The target was the hydrogenase 3 maturation endopeptidase HyCI from a Chloroflexota bacterium.

Target sequence: MPRSINRLSRSIMEMHPMSNESWKDLFHKILHPTPPPDHPLKTAIVGIGNGMYRDDGVGERIATRLSARLAGCDTVQVIAAGVAPENCTGLLRRFEPDWVILIDSANFDALPGTVRWIVPEDIEGISASTHTLPLSLLANYLETSLHCHIGLLAIQPLDVSSGEGISLPVQIAADALIEALVEALHQGTPG

Starting minibinder sequence: MTRRYYERFEGFLKYLKEEEREKIEREGGNLSDEELEEYVSSKKFTKAEIKKIYRRYLRELAEQ

Modelled complex:
């Protein structure tokens, strides 16, 4: 059983907000595997977060922008799930994705705007407490229920106080992620 | 600063509050909505408790 994608995903993938080059390597290996699959891969992107708390809304904001950029791409489903990610399981089941990419903010004590790719078994370990536990349980539930691969793009926030708007370093990270995802997902677009 | 992650998901937080209300009512208690909010906000749930409650929540959502 080929588990090479999981081994690569366990590599430390910490990326600076101003660079999307390591995103290209990661997404290329995940979304364009060798050997190529017999069918086009289907990717679901689920944006999680609360826009009423500044950077805590970054995942949902990324999903909203990606939905516009990837409109008409039948191999990609983008869901701005917000504070109700568990409500999207029916949509995901009908879509039958090969990959589900969750996007959310998380505090892992890095510079604001730092992004990490995290496999489901490591999500709980981001925090020593119960802070990431529901997300880890959701990821495991989706993985087993949909028979798909799951990854989390976790973004270090600067400011999660009450209020609207994304801080500058988190906005820069969001822009870089969006461009990398659009580039990787559009390479599979039928001609 | 102290928002716990499970409080970020409104559906789960509502489910958690109702689970706690039912537990209190079985023991003869009765809390207003405000008292329940304060009780849940101050309670320290273990990982085991959150795992159990969240899995039940997901199962119940799937049945609807």
């Amino acid at each position: 059983m080929p588990r090479s994608i999981n081994r690569l995903s366990r590599s430390i993938m910490e990326m600076h907000p101003m660079s999307n080059e390591s995103w290209k390597d990661l997404f290329h290996k995940i979304l364009h595997p060798t050997p190529p699959p017999d069918h086009p891969l289907k990717t679901a992107i689920v944006g999680i977060g609360n826009g009423m708390y500044r950077d805590d809304g970054v995942g949902e904001r990324i999903a909203t922008r990606l939905s516009a950029r990837l409109a008409g791409c039948d191999t990609v489903q983008v869901i701005a799930a917000g504070v109700a990610p568990e409500n999207c399981t029916g949509l995901l089941r009908r879509f039958e994705p090969d990959w589900v990419i969750l996007i959310d903010s998380a505090n892992f004590d890095a510079l604001p705007g730092t992004v990490r790719w995290i496999v489901p078994e490591d999500i709980e370990g981001i925090s020593a407490s119960t802070h990431t536990l529901p997300l880890s349980l959701l990821a495991n539930y989706l993985e087993t229920s949909l028979h798909c691969h799951i990854g989390l793009l976790a973004i270090q926030p600067l400011d999660v106080s009450s209020g609207e708007g994304i801080s500058l370093p988190v906005q820069i990270a969001a822009d870089a992620l969006i461009e990398a995802l659009v580039e990787a997902l559009h390479q599979g677009t039928p001609g | 600063m102290t928002r716990r992650y499970y409080e970020r998901f409104e559906g789960f937080l509502k489910y958690l509050k109702e689970e706690e209300r039912e537990k209190i009512e079985r023991e003869g208690g009765n809390l207003s909505d405000e008292e329940l909010e304060e009780y849940v906000s101050s309670k320290k749930f273990t990982k085991a408790e959150i795992k159990k409650i969240y899995r039940r929540y997901l199962r119940e959502l799937a049945e609807q």

All structures and binding outcomes described here were predicted computationally, and none was measured.

## Mutant 1: Y5L/S41I/R59Y

Y5L/S41I/R59Y was predicted to be neutral relative to the starting design, which remained the reference. In the binder's first helix, Tyr5 had hydrogen-bonded to target Asp104 and lain against His131, Thr132, Pro134 and Leu135. Leucine, smaller and lacking a hydroxyl, kept only the His131 and Pro134 contacts, while binder Arg4 gained one with target Tyr53. Binder positions 41 (second helix) and 59 (third helix) made no lasting contact before or after.

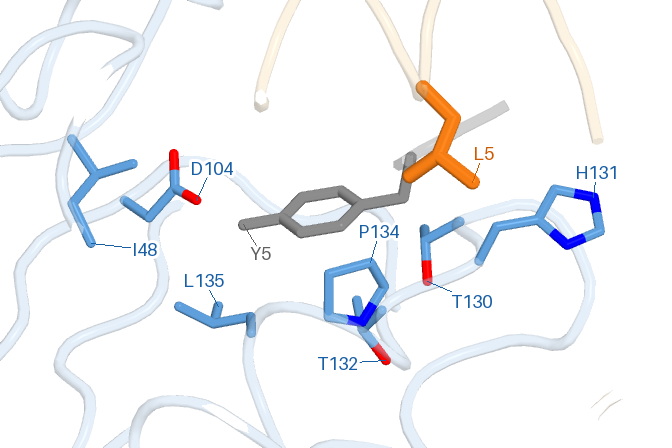
Y5L, with the old side chain in gray, the new one in orange and target residues, including Asp104, His131 and Pro134, in blue. Dashes in these pictures mark polar contacts in a single prediction; a bond that most other predictions lack is treated as absent in the text.

## Mutant 2: F9M/E37V/R55A

F9M/E37V/R55A was predicted to improve binding and became the reference. Phe9, in the binder's first helix, had touched target Ile48, Pro85 and Pro134, whereas the flexible methionine met only Pro134. In the third helix, Arg55 had grazed target Leu137, and alanine instead sat against target Tyr141. Position 37, in the second helix, stayed out of the interface.

The binder also shifted. Its Arg4 gained a salt bridge to target Asp104 and a hydrogen bond to the Ser105 backbone, and its Glu7 a hydrogen bond to target Asn50. Binder Tyr5, Glu10 and Ile50 lost contact with target Pro134, Val83 and Leu133, respectively. The new polar bonds may have outweighed the lost packing, but no single mutation could be credited.

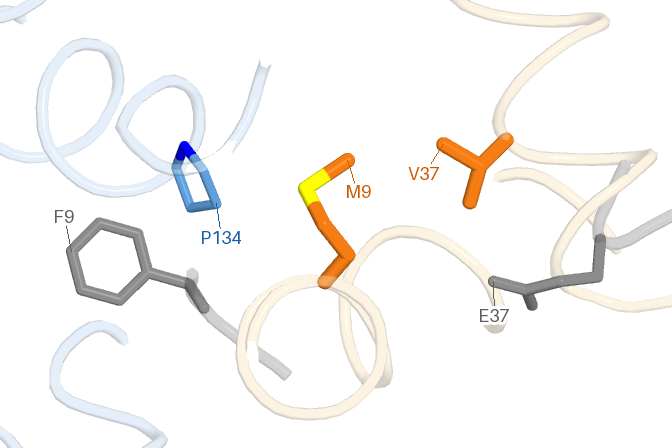
F9M/E37V with target Pro134, the old binder superimposed on the new pose.

## Mutant 3: A55K

A55K was predicted to impair binding severely and was discarded. Binder Ala55 had rested against target Tyr141, and with lysine there the binder could not be placed reliably. A long, charged side chain may have fitted poorly beside that ring. Since the starting design had accommodated arginine here, any such restriction probably depended on the shifted pose.

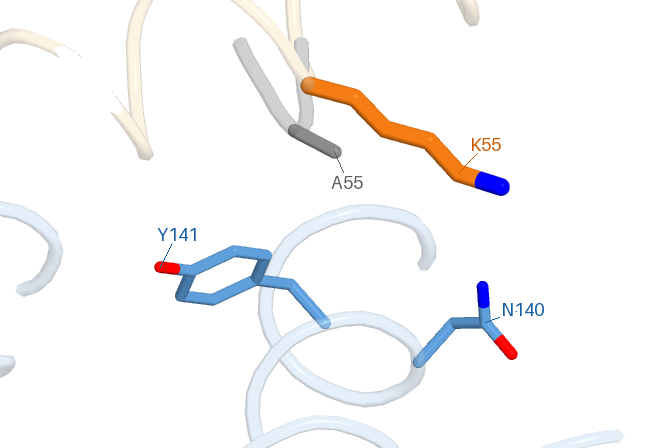
A55K with target Asn140 and Tyr141.

## Mutant 4: R8Q/L58W/L61Q

The combination R8Q/L58W/L61Q was predicted to be strongly deleterious, and the reference stood. Arg8, in the binder's first helix, had formed salt bridges with target Asp56 and Asp104 and touched Val83 and Pro134. In the third helix, Leu58 had contacted target Glu86, Leu138 and Tyr141, and Leu61 target Glu86 and Asn87. The mutant had no well-defined binding mode. Loss of charge beside the aspartates, crowding by tryptophan and poorer packing by Gln61 were all plausible causes.

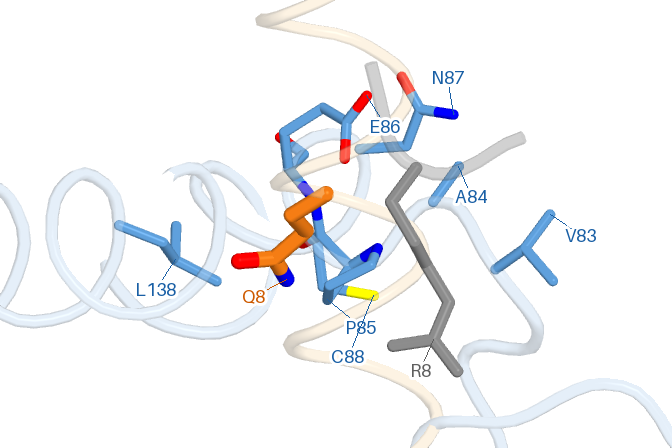
R8Q, overlaid on the earlier design's pose, with target residues including Val83, Pro85 and Glu86.

## Mutant 5: A48E

A48E was predicted to strengthen binding and was carried forward. Neither alanine nor glutamate at this position in the binder's third helix touched the target consistently, so the contacts did not explain the gain.

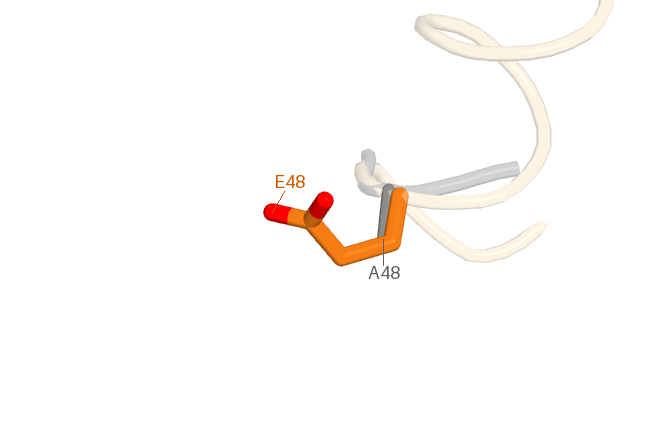
A48E, with no target residue near enough to be drawn.

## Mutant 6: S41I

On its own, S41I was expected to hurt binding, and it was not adopted. Binder position 41 made no stable contact as either residue, but the first helix's contacts changed. Binder Arg3 lost its packing with target Tyr53 and its salt bridge to Asp56, while binder Arg4 traded its salt bridge to target Asp104 for contacts with Tyr53, Asp56 and Val160. The lost charge pairs might account for the result, although their link to the mutation was unclear.

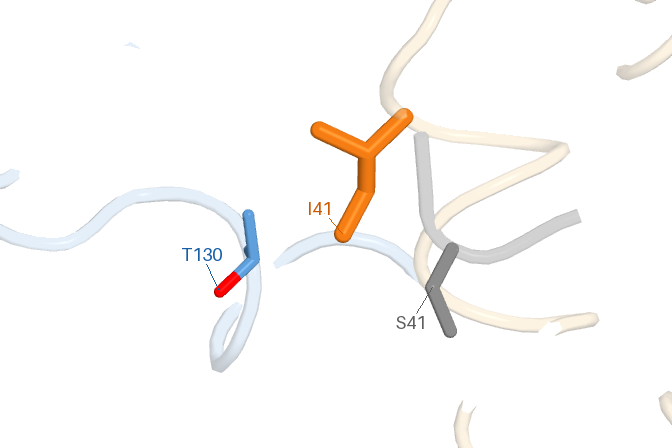
S41I with target Thr130, the old binder superimposed on the new pose.

## Mutant 7: L58F

L58F was predicted to weaken binding greatly and was set aside. Binder Leu58 had lain against target Glu86 and Tyr141, and phenylalanine left the complex without a dependable pose. Together with the earlier tryptophan-containing mutant, this suggested that the site suited a branched aliphatic side chain better than a larger, rigid ring.

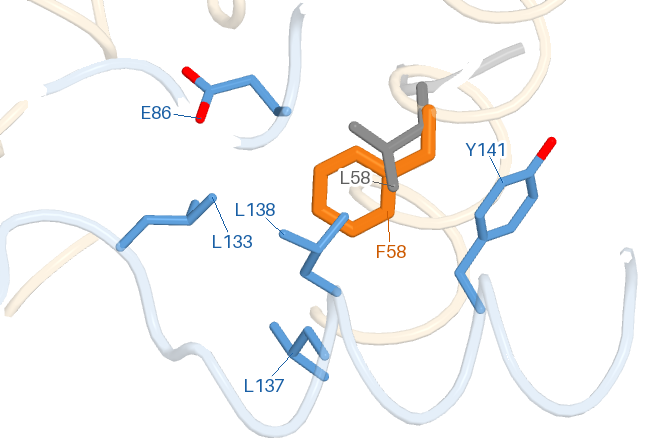
L58F with target residues including Glu86, Leu138 and Tyr141.

## Mutant 8: K51R/Y57F

K51R/Y57F was predicted to be highly deleterious, leaving the reference unchanged. Both residues, in the binder's third helix, had made only glancing contacts, Lys51 with target Leu137 and Asn140, and Tyr57 with target Glu86. No reliable arrangement emerged for the mutant. Loss of the tyrosine hydroxyl or the bulkier arginine head group may have mattered, but such light contacts did not explain so large an effect.

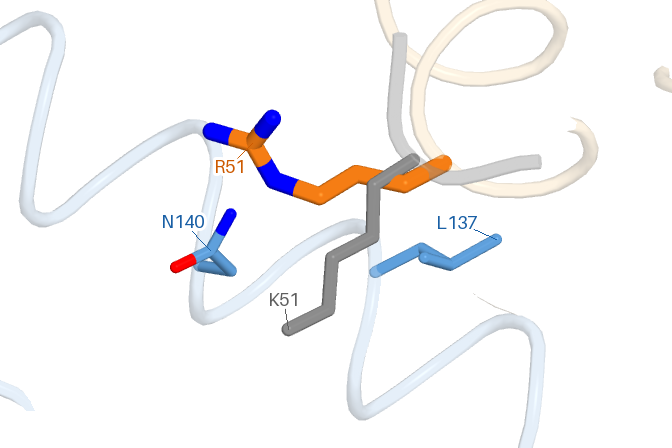
K51R with target Leu137 and Asn140.

## Mutant 9: Y5L/Y6L/S41I

Y5L/Y6L/S41I was predicted to be beneficial, and all three mutations entered the reference. Binder Tyr5 had by then touched only target His131, whereas leucine also reached Pro134, a suitable nonpolar partner. Binder positions 6 and 41 had no persistent contacts in either design. Elsewhere, binder Arg8 gained packing against target Val83, and binder Tyr57 a hydrogen bond to target Glu86. Because Y5L and S41I had appeared in the neutral first mutant, the benefit may have depended on Y6L, the absence of R59Y or the mutations adopted since.

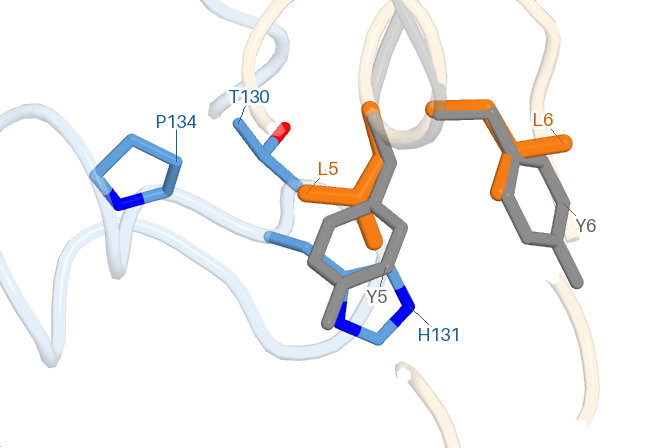
Y5L/Y6L with target Thr130, His131 and Pro134.

## Mutant 10: R4Q

R4Q was predicted to leave binding about the same and was not retained. Binder Arg4 had formed salt bridges with target Asp56 and Asp104 and hydrogen bonds with Ser105. Glutamine instead hydrogen-bonded to target Asp56 and lay against it and His131, while binder Leu58 gained contact with target Leu138. A neutral polar group therefore seemed sufficient, perhaps because binder Arg8 still paired with both aspartates.

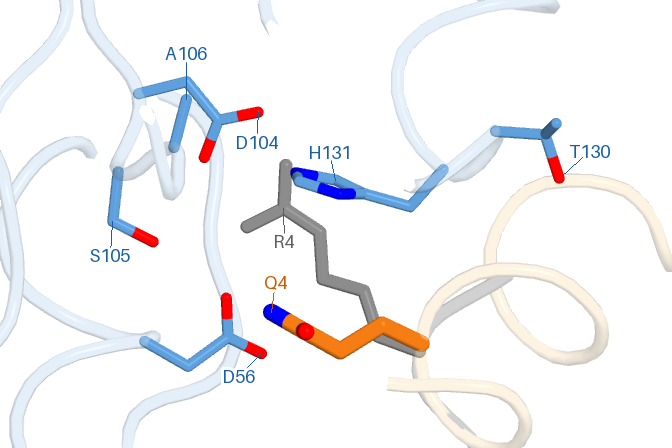
R4Q with target residues including Asp56, Asp104, Ser105 and His131.

## Mutant 11: K47F

K47F was predicted to impair binding, so lysine was kept. Lys47, in the binder's third helix, had formed a salt bridge with target Glu124. Phenylalanine still touched the glutamate but could not complement its charge, the likeliest reason for the decline. Binder Leu5 also lost contact with target His131, while binder Arg8 gained one with target Pro134.

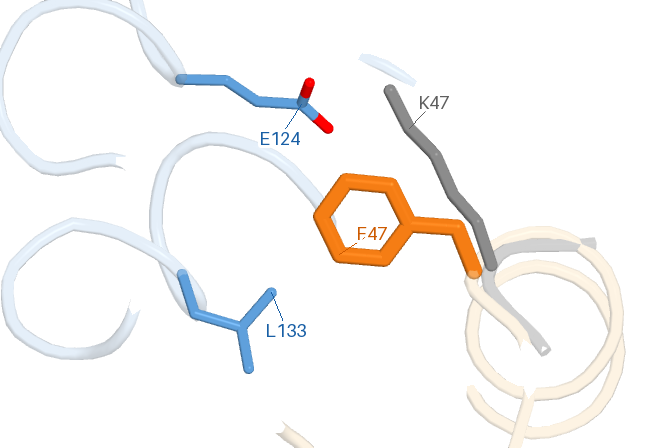
K47F with target Glu124 and Leu133.

## Mutant 12: Y57N

Y57N was expected to hurt binding considerably and was rejected. Binder Tyr57 had both packed against and hydrogen-bonded to target Glu86, and with asparagine the binder's placement became uncertain. Although asparagine can form hydrogen bonds, it was probably too short to replace the reach and surface of the tyrosine.

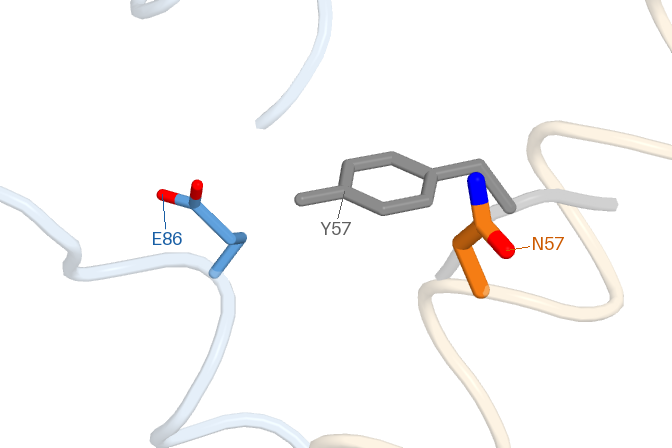
Y57N, overlaid on the earlier design's pose, with target Glu86.

## Mutant 13: L5Y/E25R/I41S

L5Y/E25R/I41S was predicted to weaken binding sharply, and the reference was retained. Binder Leu5 had contacted target His131 and Pro134, whereas binder Glu25 (first helix) and Ile41 had no regular target partners. The mutant could not be positioned with confidence. Tyr5 and Ser41 had both been tolerated earlier, so the charge reversal at position 25 or the changed background may have contributed, but the contacts did not settle the question.

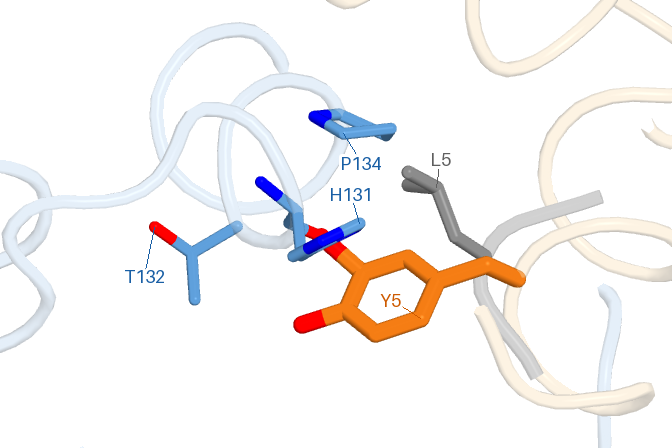
L5Y with target His131, Thr132 and Pro134.

## Mutant 14: L5F/E7R

The pair L5F/E7R was predicted to be deleterious and was dropped. At binder position 5, phenylalanine kept target Pro134 but exchanged His131 for Leu133. Binder Glu7 had hydrogen-bonded to target Asn50 and touched Val83, albeit near the similarly charged Asp56. Arginine removed that potential repulsion but lay against target Tyr53 instead. Binder Arg3 lost its contacts with target Tyr53 and Asp56, and binder Arg8 its contact with Val83. Arg7 may have displaced Arg3, although the two mutations were not separated.

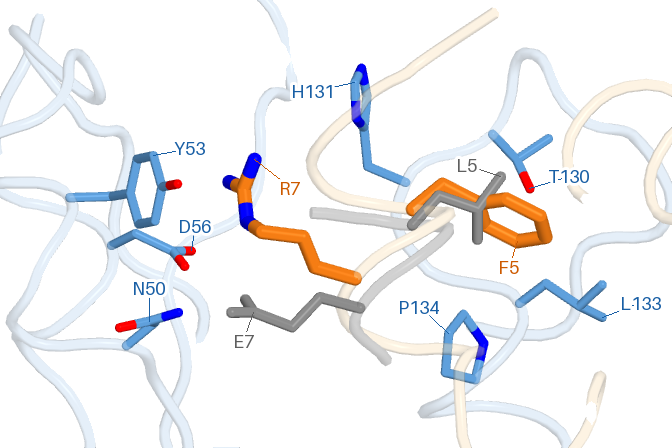
L5F/E7R with target residues including Asn50, Tyr53, Asp56, Leu133 and Pro134.

## Mutant 15: K44A/R59M

K44A/R59M was predicted to improve binding and became the reference. Binder position 44, in a loop, made no sustained contact as either residue. Binder Arg59 had rested on target Tyr141, which methionine only brushed. The new contacts arose elsewhere, as binder Ile41, Lys51 and Leu58 met target Leu133, Leu137 and Leu138, respectively. The mutations may thus have acted indirectly, letting the binder settle against this hydrophobic patch.

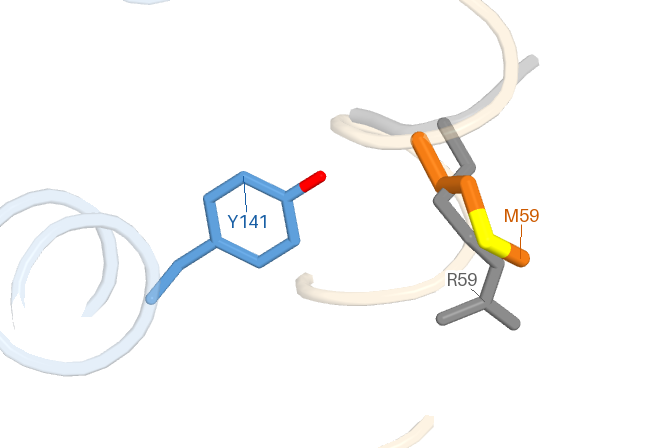
R59M with target Tyr141.

## The final design and the target's preferences

The best design was mutant 15, which carried Y5L/Y6L/F9M/E37V/S41I/K44A/A48E/R55A/R59M. Together these mutations were predicted to strengthen binding greatly over the starting design, and the interface was modelled with confidence.

Final sequence: MTRRLLERMEGFLKYLKEEEREKIEREGGNLSDEELVEYVISKAFTKEEIKKIYARYLMELAEQ

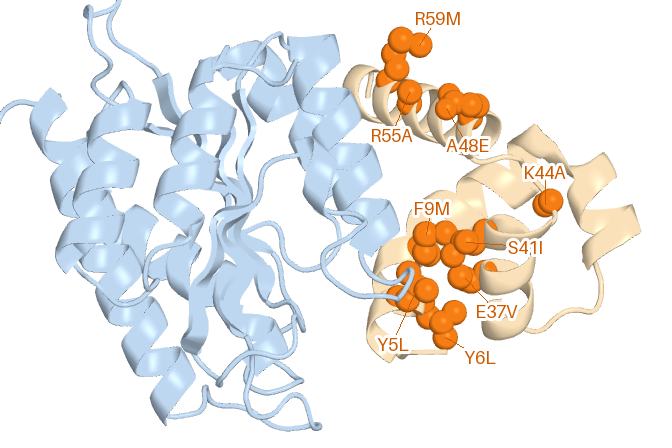
The final complex, with the target in pale blue, the binder in pale orange and side chains that differ from the start as orange spheres.

The predictions favored a first helix that presented positive charge to target Asp56 and Asp104 through binder Arg3, Arg4 and Arg8, although glutamine served about equally at position 4. Beside these, binder Glu7 hydrogen-bonded to target Asn50, and the nonaromatic, hydrophobic Leu5 and Met9 covered target Pro134, though neither was tested alone. Binder Ile41 finally lay against target Thr130 and Leu133, but had been favored only in combination.

In the binder's third helix, the predictions favored a positive residue at 47 for target Glu124, alanine at 55 against target Tyr141, tyrosine at 57 for target Glu86, and leucine at 58 among target Glu86, Leu138 and Tyr141. Binder Lys51 and Tyr54 added packing against target Leu137, as did Leu61 against Glu86, and glutamate was preferred at 48 despite lacking a stable contact. The clearest changes to avoid were phenylalanine at 47, lysine at 55, a short polar residue at 57 and an aromatic ring at 58.